Interviewer: The target is a DUF5675 domain-containing protein: MKLTVERFEYGTDYCIGRLYIDGVYFCYTLEDKVREVIGRPTVMWKVTGETAIPEGTYDLVIDYSPHFKKKLPHILDVPGFEGVRLHSGNSPKDTEGCILVGQTWSGNNFIGNSRLVFDSLFQRLSEALEPHQIQVKDSSP

The starting nanobody, numbered sequentially, is: DVQLQESGGGLVQAGGSLRLSCAASGSTLSTYLVGWWRQAPGKEREFVARITPRGSIGLADSVKGRFTISIDSAENTLALQMNRLKPEDTAVYYCFANGPDDYWGQGTQVTVSS

Co-folded model of the target and the binder:
Amino acid sequence: MKLTVERFEYGTDYCIGRLYIDGVYFCYTLEDKVREVIGRPTVMWKVTGETAIPEGTYDLVIDYSPHFKKKLPHILDVPGFEGVRLHSGNSPKDTEGCILVGQTWSGNNFIGNSRLVFDSLFQRLSEALEPHQIQVKDSSP
Amino acid sequence: DVQLQESGGGLVQAGGSLRLSCAASGSTLSTYLVGWWRQAPGKEREFVARITPRGSIGLADSVKGRFTISIDSAENTLALQMNRLKPEDTAVYYCFANGPDDYWGQGTQVTVSS
Repeated sequence: MKLTVERFEYGTDYCIGRLYIDGVYFCYTLEDKVREVIGRPTVMWKVTGETAIPEGTYDLVIDYSPHFKKKLPHILDVPGFEGVRLHSGNSPKDTEGCILVGQTWSGNNFIGNSRLVFDSLFQRLSEALEPHQIQVKDSSP
Repeated sequence: DVQLQESGGGLVQAGGSLRLSCAASGSTLSTYLVGWWRQAPGKEREFVARITPRGSIGLADSVKGRFTISIDSAENTLALQMNRLKPEDTAVYYCFANGPDDYWGQGTQVTVSS
């Protein structure tokens, strides 16, 4: 199953995108601030716990999170980041570099109905055959 | 790392045009997410326009069709062309770049008289 996050709103402490599953719109996403500088290693621009992951295509698996003490989607091999997950949450302080999912967005750093939409996403990933991937990119013109 | 300096602000009548420029030193602008924000008196700073490092352009709904954002890579400058200006466009306009820190210019005043 292929997930795509298309980022479109770049705030001072957040980034909003749209999540697509196999090319079909599913929900909004919320990440921390985008700080990526092209041509520089992650260590040169990352602020721990407050930075969105670099654009790219990553393998996605469901495995155990020691931090959350449950199984969550895990975005693998993100340069300079560890333990990057998809999970529920509403604001930038909930994410620490992860990707939050939500049903509603009203133009700020908050997404709503996050748990319901996350449970639906988790169900789809659990029922679909591996391998899974997630692509994170800008909205295309 | 990046120093930003705006220019091109001023007083203009409604319906007029201005071109703001942001000169950058210390780093290449096109490798950063860059843009323009504005702040009117008594209001919060609001988004105007941005360009991502990979070239994606976004504009606030309130300025679509009137404002154009561009980078001149040879001069390492960011520009905002503002056409059909309205009194509600009156604000201090700030050049912005995202990196490890927030990089902001000093701001340039734009005043649109009715």

Designer: Every structure and outcome here is computed, with no experiment to confirm it.

Interviewer: Binder T31 packs against target I38 and shares a backbone hydrogen bond with it, N98 contacts target K33 and V34, and G99 and D101 graze target R35. Would the nanobody bind better or worse after T31D, N98Q, G99F and D101S?

Designer: Far worse, the prediction says, with no reliable pose. Phenylalanine may crowd the glycine's site, but the four effects can't be separated.

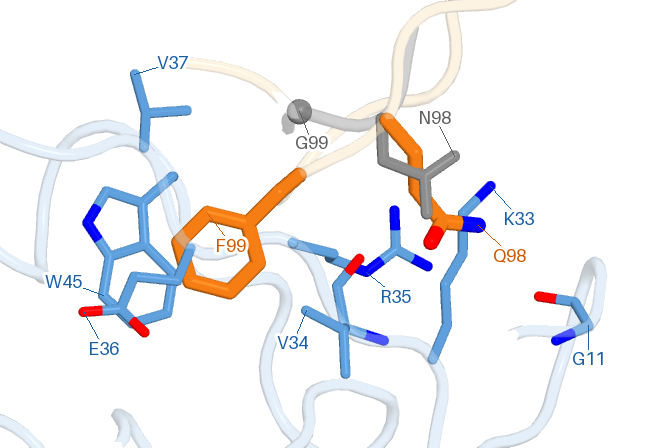
N98Q and G99F overlaid on the starting pose near target K33 and R35, with old side chains gray, new ones orange and target residues blue. Throughout, dashed lines are the polar contacts of just the one model drawn; a bond that most other predictions lack is treated as absent in the text.

Interviewer: Does T31S alone, beside target I38, bind more tightly than the parent sequence?

Designer: No, about as tightly in the model, so it isn't kept. Serine retains the backbone bond and trades packing for another hydrogen bond to that residue's backbone, perhaps an even exchange.

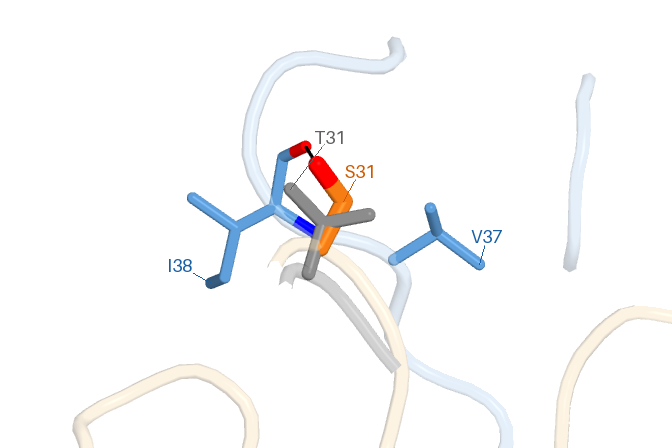
T31S beside target V37 and I38.

Interviewer: Binder R50 and T52 lie against target Y10 and hydrogen-bond to the target's F8 backbone and D138, respectively. Is a design with R50F, T52H, T31M and G99Q a better or worse one to order?

Designer: Worse; predicted binding drops sharply, leaving no dependable pose. The rings may disrupt those hydrogen bonds, though the other changes could also be responsible.

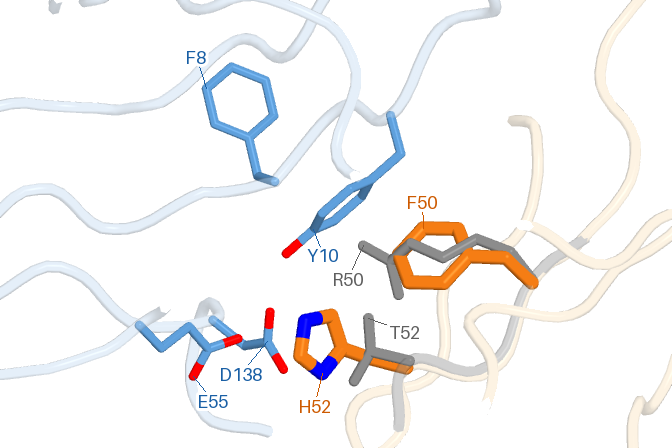
R50F and T52H overlaid near target F8, Y10 and D138.

Interviewer: Binder Y32 touches target V37, R54 forms salt bridges with target E36 and E55, and P100 meets target R35 and W45. Are Y32W, R50W, R54K and P100F likely to hurt?

Designer: Yes, severely, and the modelled placement becomes uncertain. Three larger side chains may not fit, and lysine may span two glutamates less well than arginine.

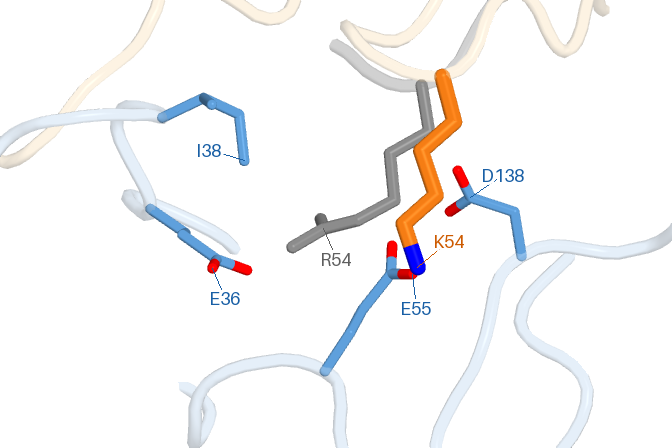
R54K overlaid near target E36 and E55.

Interviewer: Binder P53 rests against target I38. Would binding be better or worse after P53N?

Designer: Far better, by prediction, and this becomes the parent sequence. Asparagine keeps that packing and adds a hydrogen bond to the target's E36 backbone. Proline's side chain can't make one, which plausibly explains the gain.

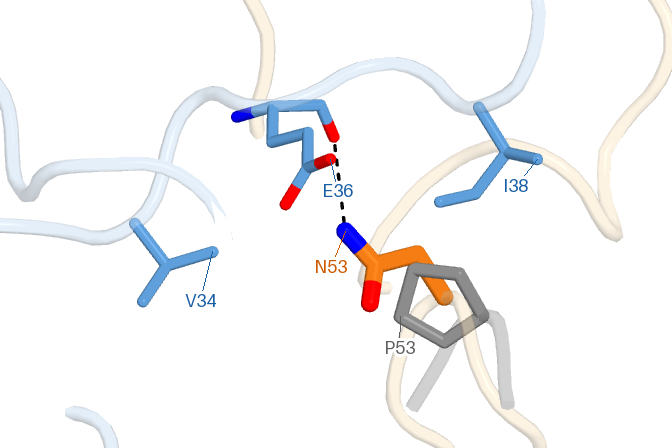
P53N beside target E36 and I38.

Interviewer: Binder T31 still contacts target I38. Does T31S tighten binding in this new background?

Designer: No, predicted binding is similar, and threonine stays. Serine keeps the backbone bond and packing while adding a hydrogen bond, but that extra contact brings no evident benefit.

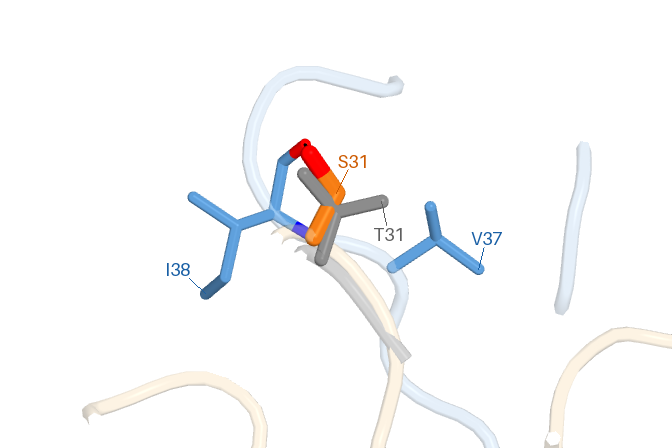
T31S next to target V37 and I38.

Interviewer: Binder N53 bonds to the target's E36 backbone, and R54 pairs with target E36 and E55. Would N53D with R54S make a better or worse binder?

Designer: Much worse in the prediction, with no convincing pose. Removing a positive charge and adding a negative one near two glutamates probably turns attraction into repulsion.

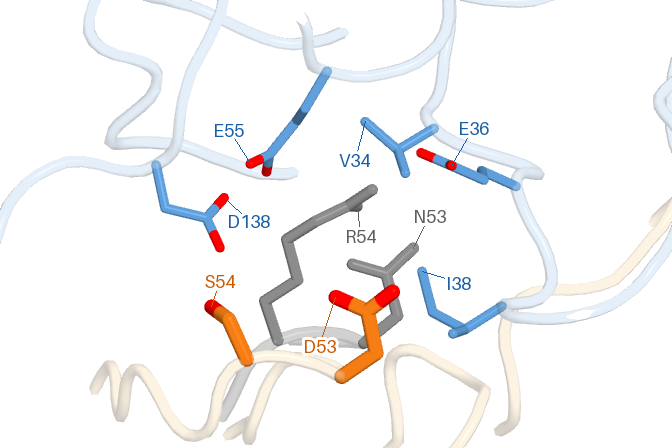
N53D and R54S overlaid near target E36, I38 and E55.

Interviewer: Binder S27 hydrogen-bonds to target R40, while T31, S56 and N98 lie against target I38, D138 and K33, respectively. Are S27E, T31S, S56D and N98Q likely to hurt?

Designer: No, they're predicted to help, and all four enter the parent sequence. E27 forms a salt bridge with target R40, while S31 and Q98 add hydrogen bonds to the target backbone at I38 and V34. Together these may outweigh placing D56 near the like charge of target D138.

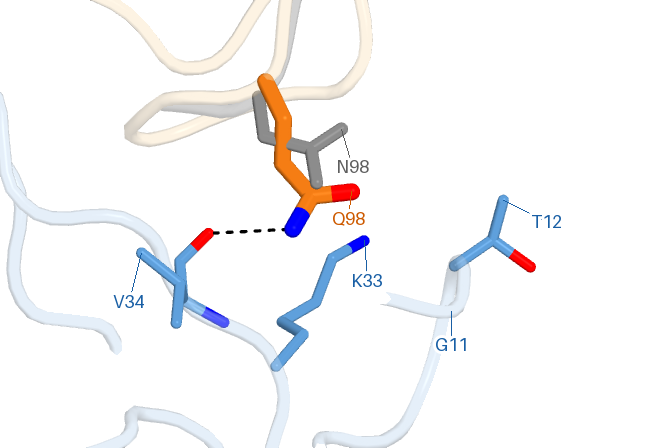
N98Q beside target K33 and V34.

Interviewer: Binder L33 nestles against target Y10 and V34, and Q98 contacts target K33 and V34. Better or worse after L33E and Q98D?

Designer: Far worse, apparently; no reliable complex is predicted. Glutamate puts charge into a hydrophobic contact, and the shorter aspartate may lose glutamine's hydrogen bond.

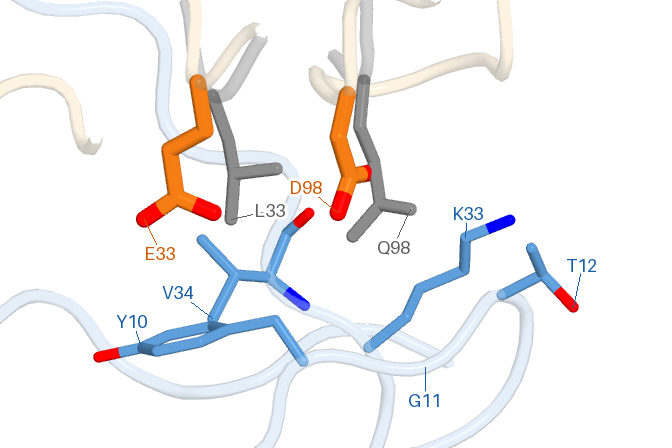
L33E and Q98D overlaid near target Y10, K33 and V34.

Interviewer: Binder S31 hydrogen-bonds to target I38, and G99 skims target R35 and V37. Does S31A with G99R bind more tightly?

Designer: No, far less tightly in the model, which can't place it confidently. Alanine loses a hydroxyl, and arginine may bring unwelcome bulk and positive charge beside target R35.

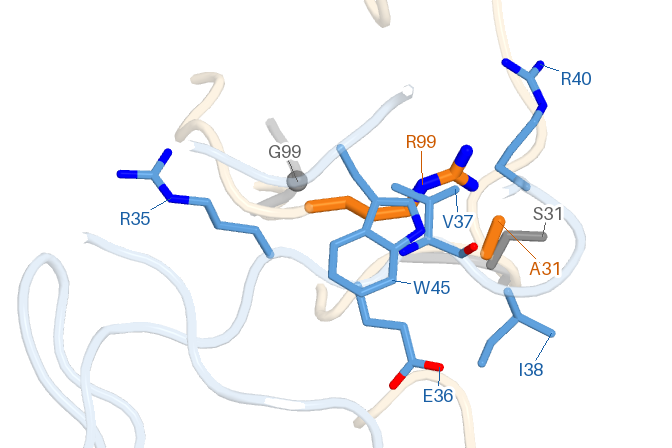
S31A and G99R overlaid near target R35, V37 and I38.

Interviewer: Binder E27 pairs with target R40, S31 and N53 bond to the target backbone, and D56 sits by target D138. Would E27D, S31G, N53P and D56E make a better or worse design to order?

Designer: Better; predicted binding improves, making this the parent sequence. D27 keeps the salt bridge and G31 the backbone bond. P53 gives up asparagine's hydrogen bond but packs against target V34 and I38. E56 reaches target S139 and hydrogen-bonds to S140, its extra length perhaps easing repulsion from D138. Binder F96 and P100 also gain contact with target T12 and M44, respectively. No single change can claim the credit.

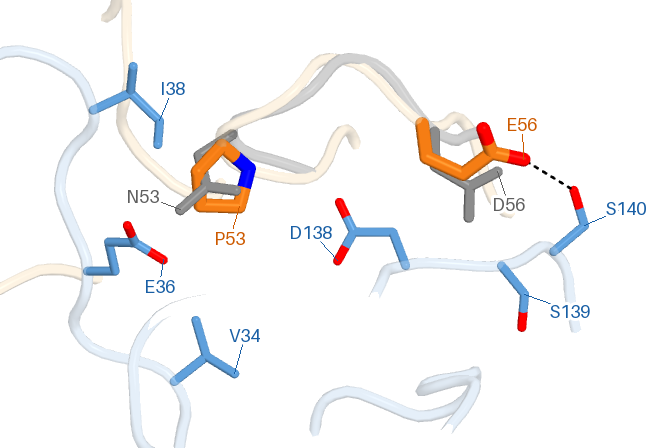
D56E and N53P near target V34, I38, D138 and S140.

Interviewer: Binder D102 forms a salt bridge with target K33, and G99 still brushes target R35 and V37. Are G99S and D102E likely to hurt?

Designer: Yes, the predicted loss is large, with no trustworthy pose. Even serine may be too big at 99, or the longer glutamate may misalign the salt bridge.

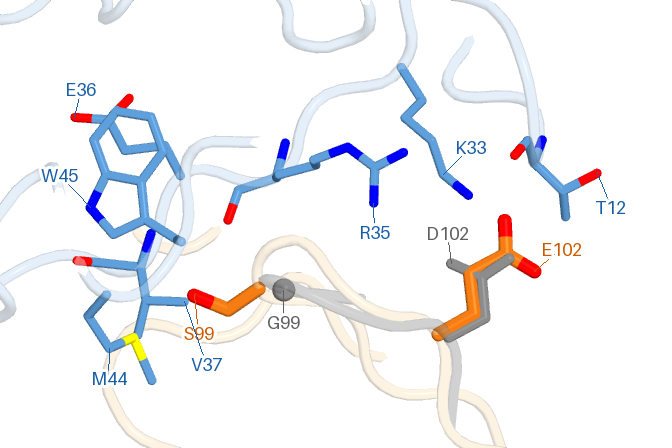
D102E and G99S overlaid near target K33, R35 and V37.

Interviewer: Binder T28 and S30 lightly touch target R40, Y32 meets target V37, and R54 bridges the target's glutamates. Better or worse after T28S, S30R, Y32F and R54D?

Designer: Much worse, with the computed pose uncertain. Charge reversal beside target E36 and E55 is a likely cause, though it isn't isolated.

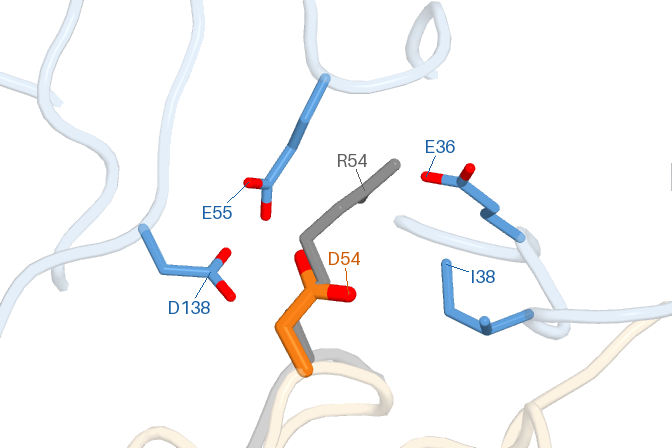
R54D overlaid near target E36 and E55.

Interviewer: Binder P53 and R54 both lean on target I38, while S30 and G99 make only glancing contacts. Does a design with S30H, P53F, R54L and G99L bind more tightly?

Designer: No, it's expected to bind far less tightly and has no clear placement. Leucine can't make arginine's salt bridges, and the added bulk elsewhere may clash.

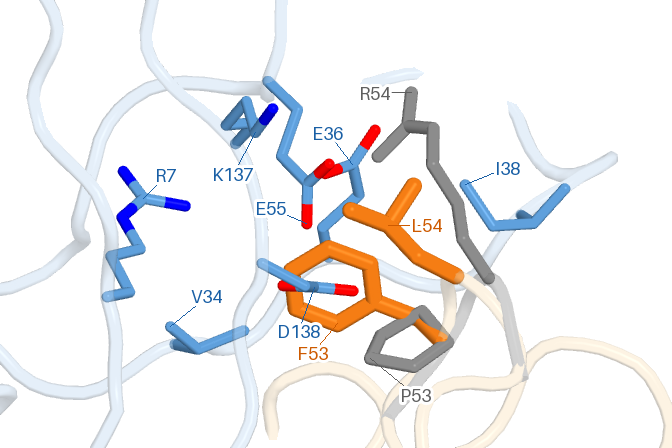
R54L and P53F overlaid near target E36, I38 and E55.

Interviewer: Binder Y32 rests on target V37, and D102 pairs with target K33. Would Y32F with D102N be a better or worse choice?

Designer: Better; modelled binding improves, and both join the parent sequence. F32 keeps the packing, suggesting the hydroxyl is dispensable. N102 replaces the salt bridge with hydrogen bonds to the target's K33 and T12 backbone, and binder W104 gains contact with T12. An amide both donates and accepts hydrogen bonds, which may suit this spot, but either change could drive the gain.

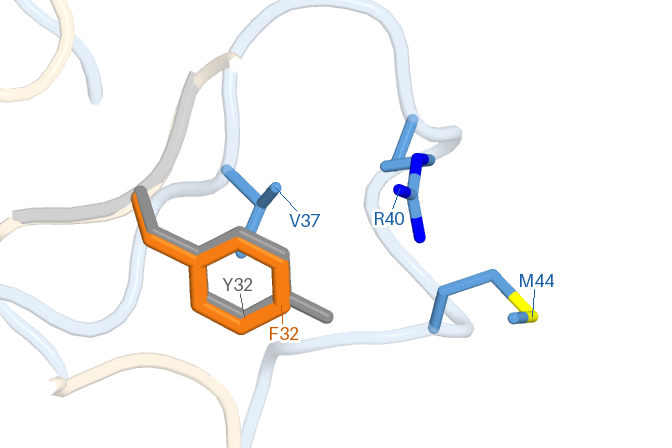
Y32F near target V37, R40 and M44.

Interviewer: Binder G99 has only slight contact with target R35 and V37. Is G99M alone likely to hurt?

Designer: Yes, predicted binding falls steeply, and no credible pose remains. Those sparse contacts don't explain it. There may be no room for a side chain, or the loop may need a backbone shape that favors glycine.

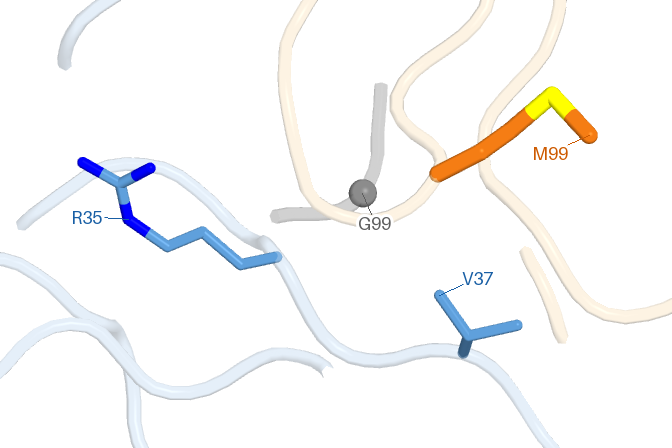
G99M overlaid near target R35 and V37.

Interviewer: Binder D27 pairs with target R40, F32 meets target V37, and L59 grazes target P141. Better or worse after D27L, F32G, L59I and G99K?

Designer: Far worse by prediction, without a reliable pose. Replacing G99 might be enough, and losing a salt bridge and an aromatic contact could add to the damage.

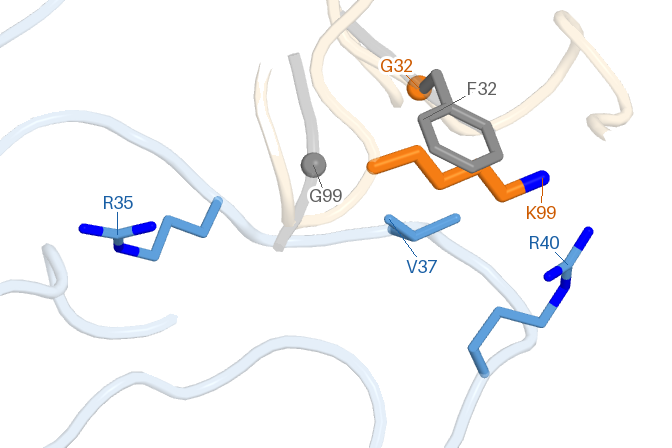
F32G and G99K overlaid near target R35, V37 and R40.

Interviewer: Binder G31 and P100 bond through their backbones to target I38 and R35, and P100 rests on target W45. Does G31L with P100T bind more tightly?

Designer: No, less tightly in the model. Those contacts survive, L31 adds packing against target V37 and I38, and T100 hydrogen-bonds to the target backbone at M44 and W45. The contacts don't account for the loss; altered loop shape or flexibility might.

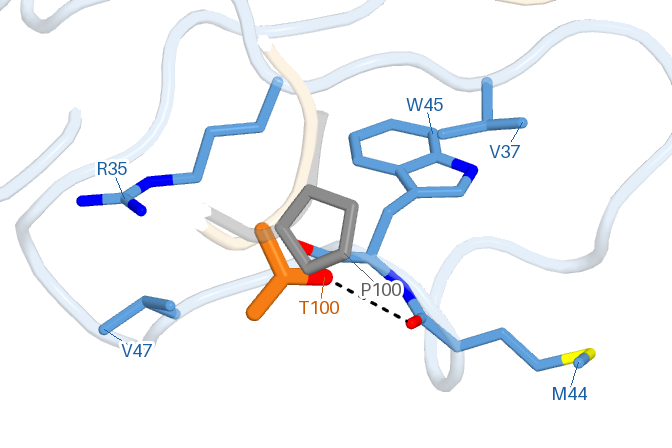
P100T near target R35, M44 and W45.

Interviewer: Which design is best overall?

Designer: The one carrying S27D, T31G, Y32F, S56E, N98Q and D102N, predicted to bind far better than the start and in a confident pose: DVQLQESGGGLVQAGGSLRLSCAASGDTLSGFLVGWWRQAPGKEREFVARITPRGEIGLADSVKGRFTISIDSAENTLALQMNRLKPEDTAVYYCFAQGPDNYWGQGTQVTVSS

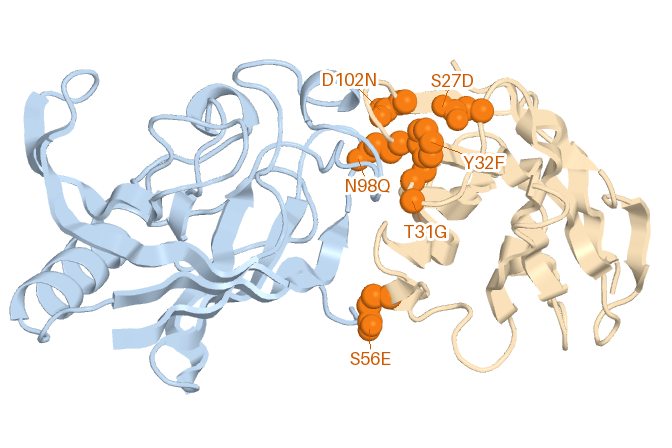
The final complex, with the target pale blue, the binder pale orange and side chains that differ from the start as orange spheres.

Interviewer: What does this target want from a binder?

Designer: The predictions favor complementary charges: an acidic residue at binder 27 for target R40, and arginine at 54 for target E36 and E55. They favor hydrophobic packing from binder F32, L33 and P100 against target V37, Y10 and W45, respectively. Hydrogen bonds come from binder R50, T52 and E56 around target F8 and D138 to S140, and from amides at binder 98 and 102 around target K33. Most of these preferences are inferred from grouped changes.

Binder 31 seems to work through its backbone, so a small residue suffices. At 53, asparagine helps greatly on its own, although the best design has proline.

The predictions argue against putting charge at binder 33, aromatic rings at 50, or anything in place of R54, though these changes appear only alongside others. Above all, they favor keeping binder G99: it hardly contacts the target, yet every design that replaces it fares far worse.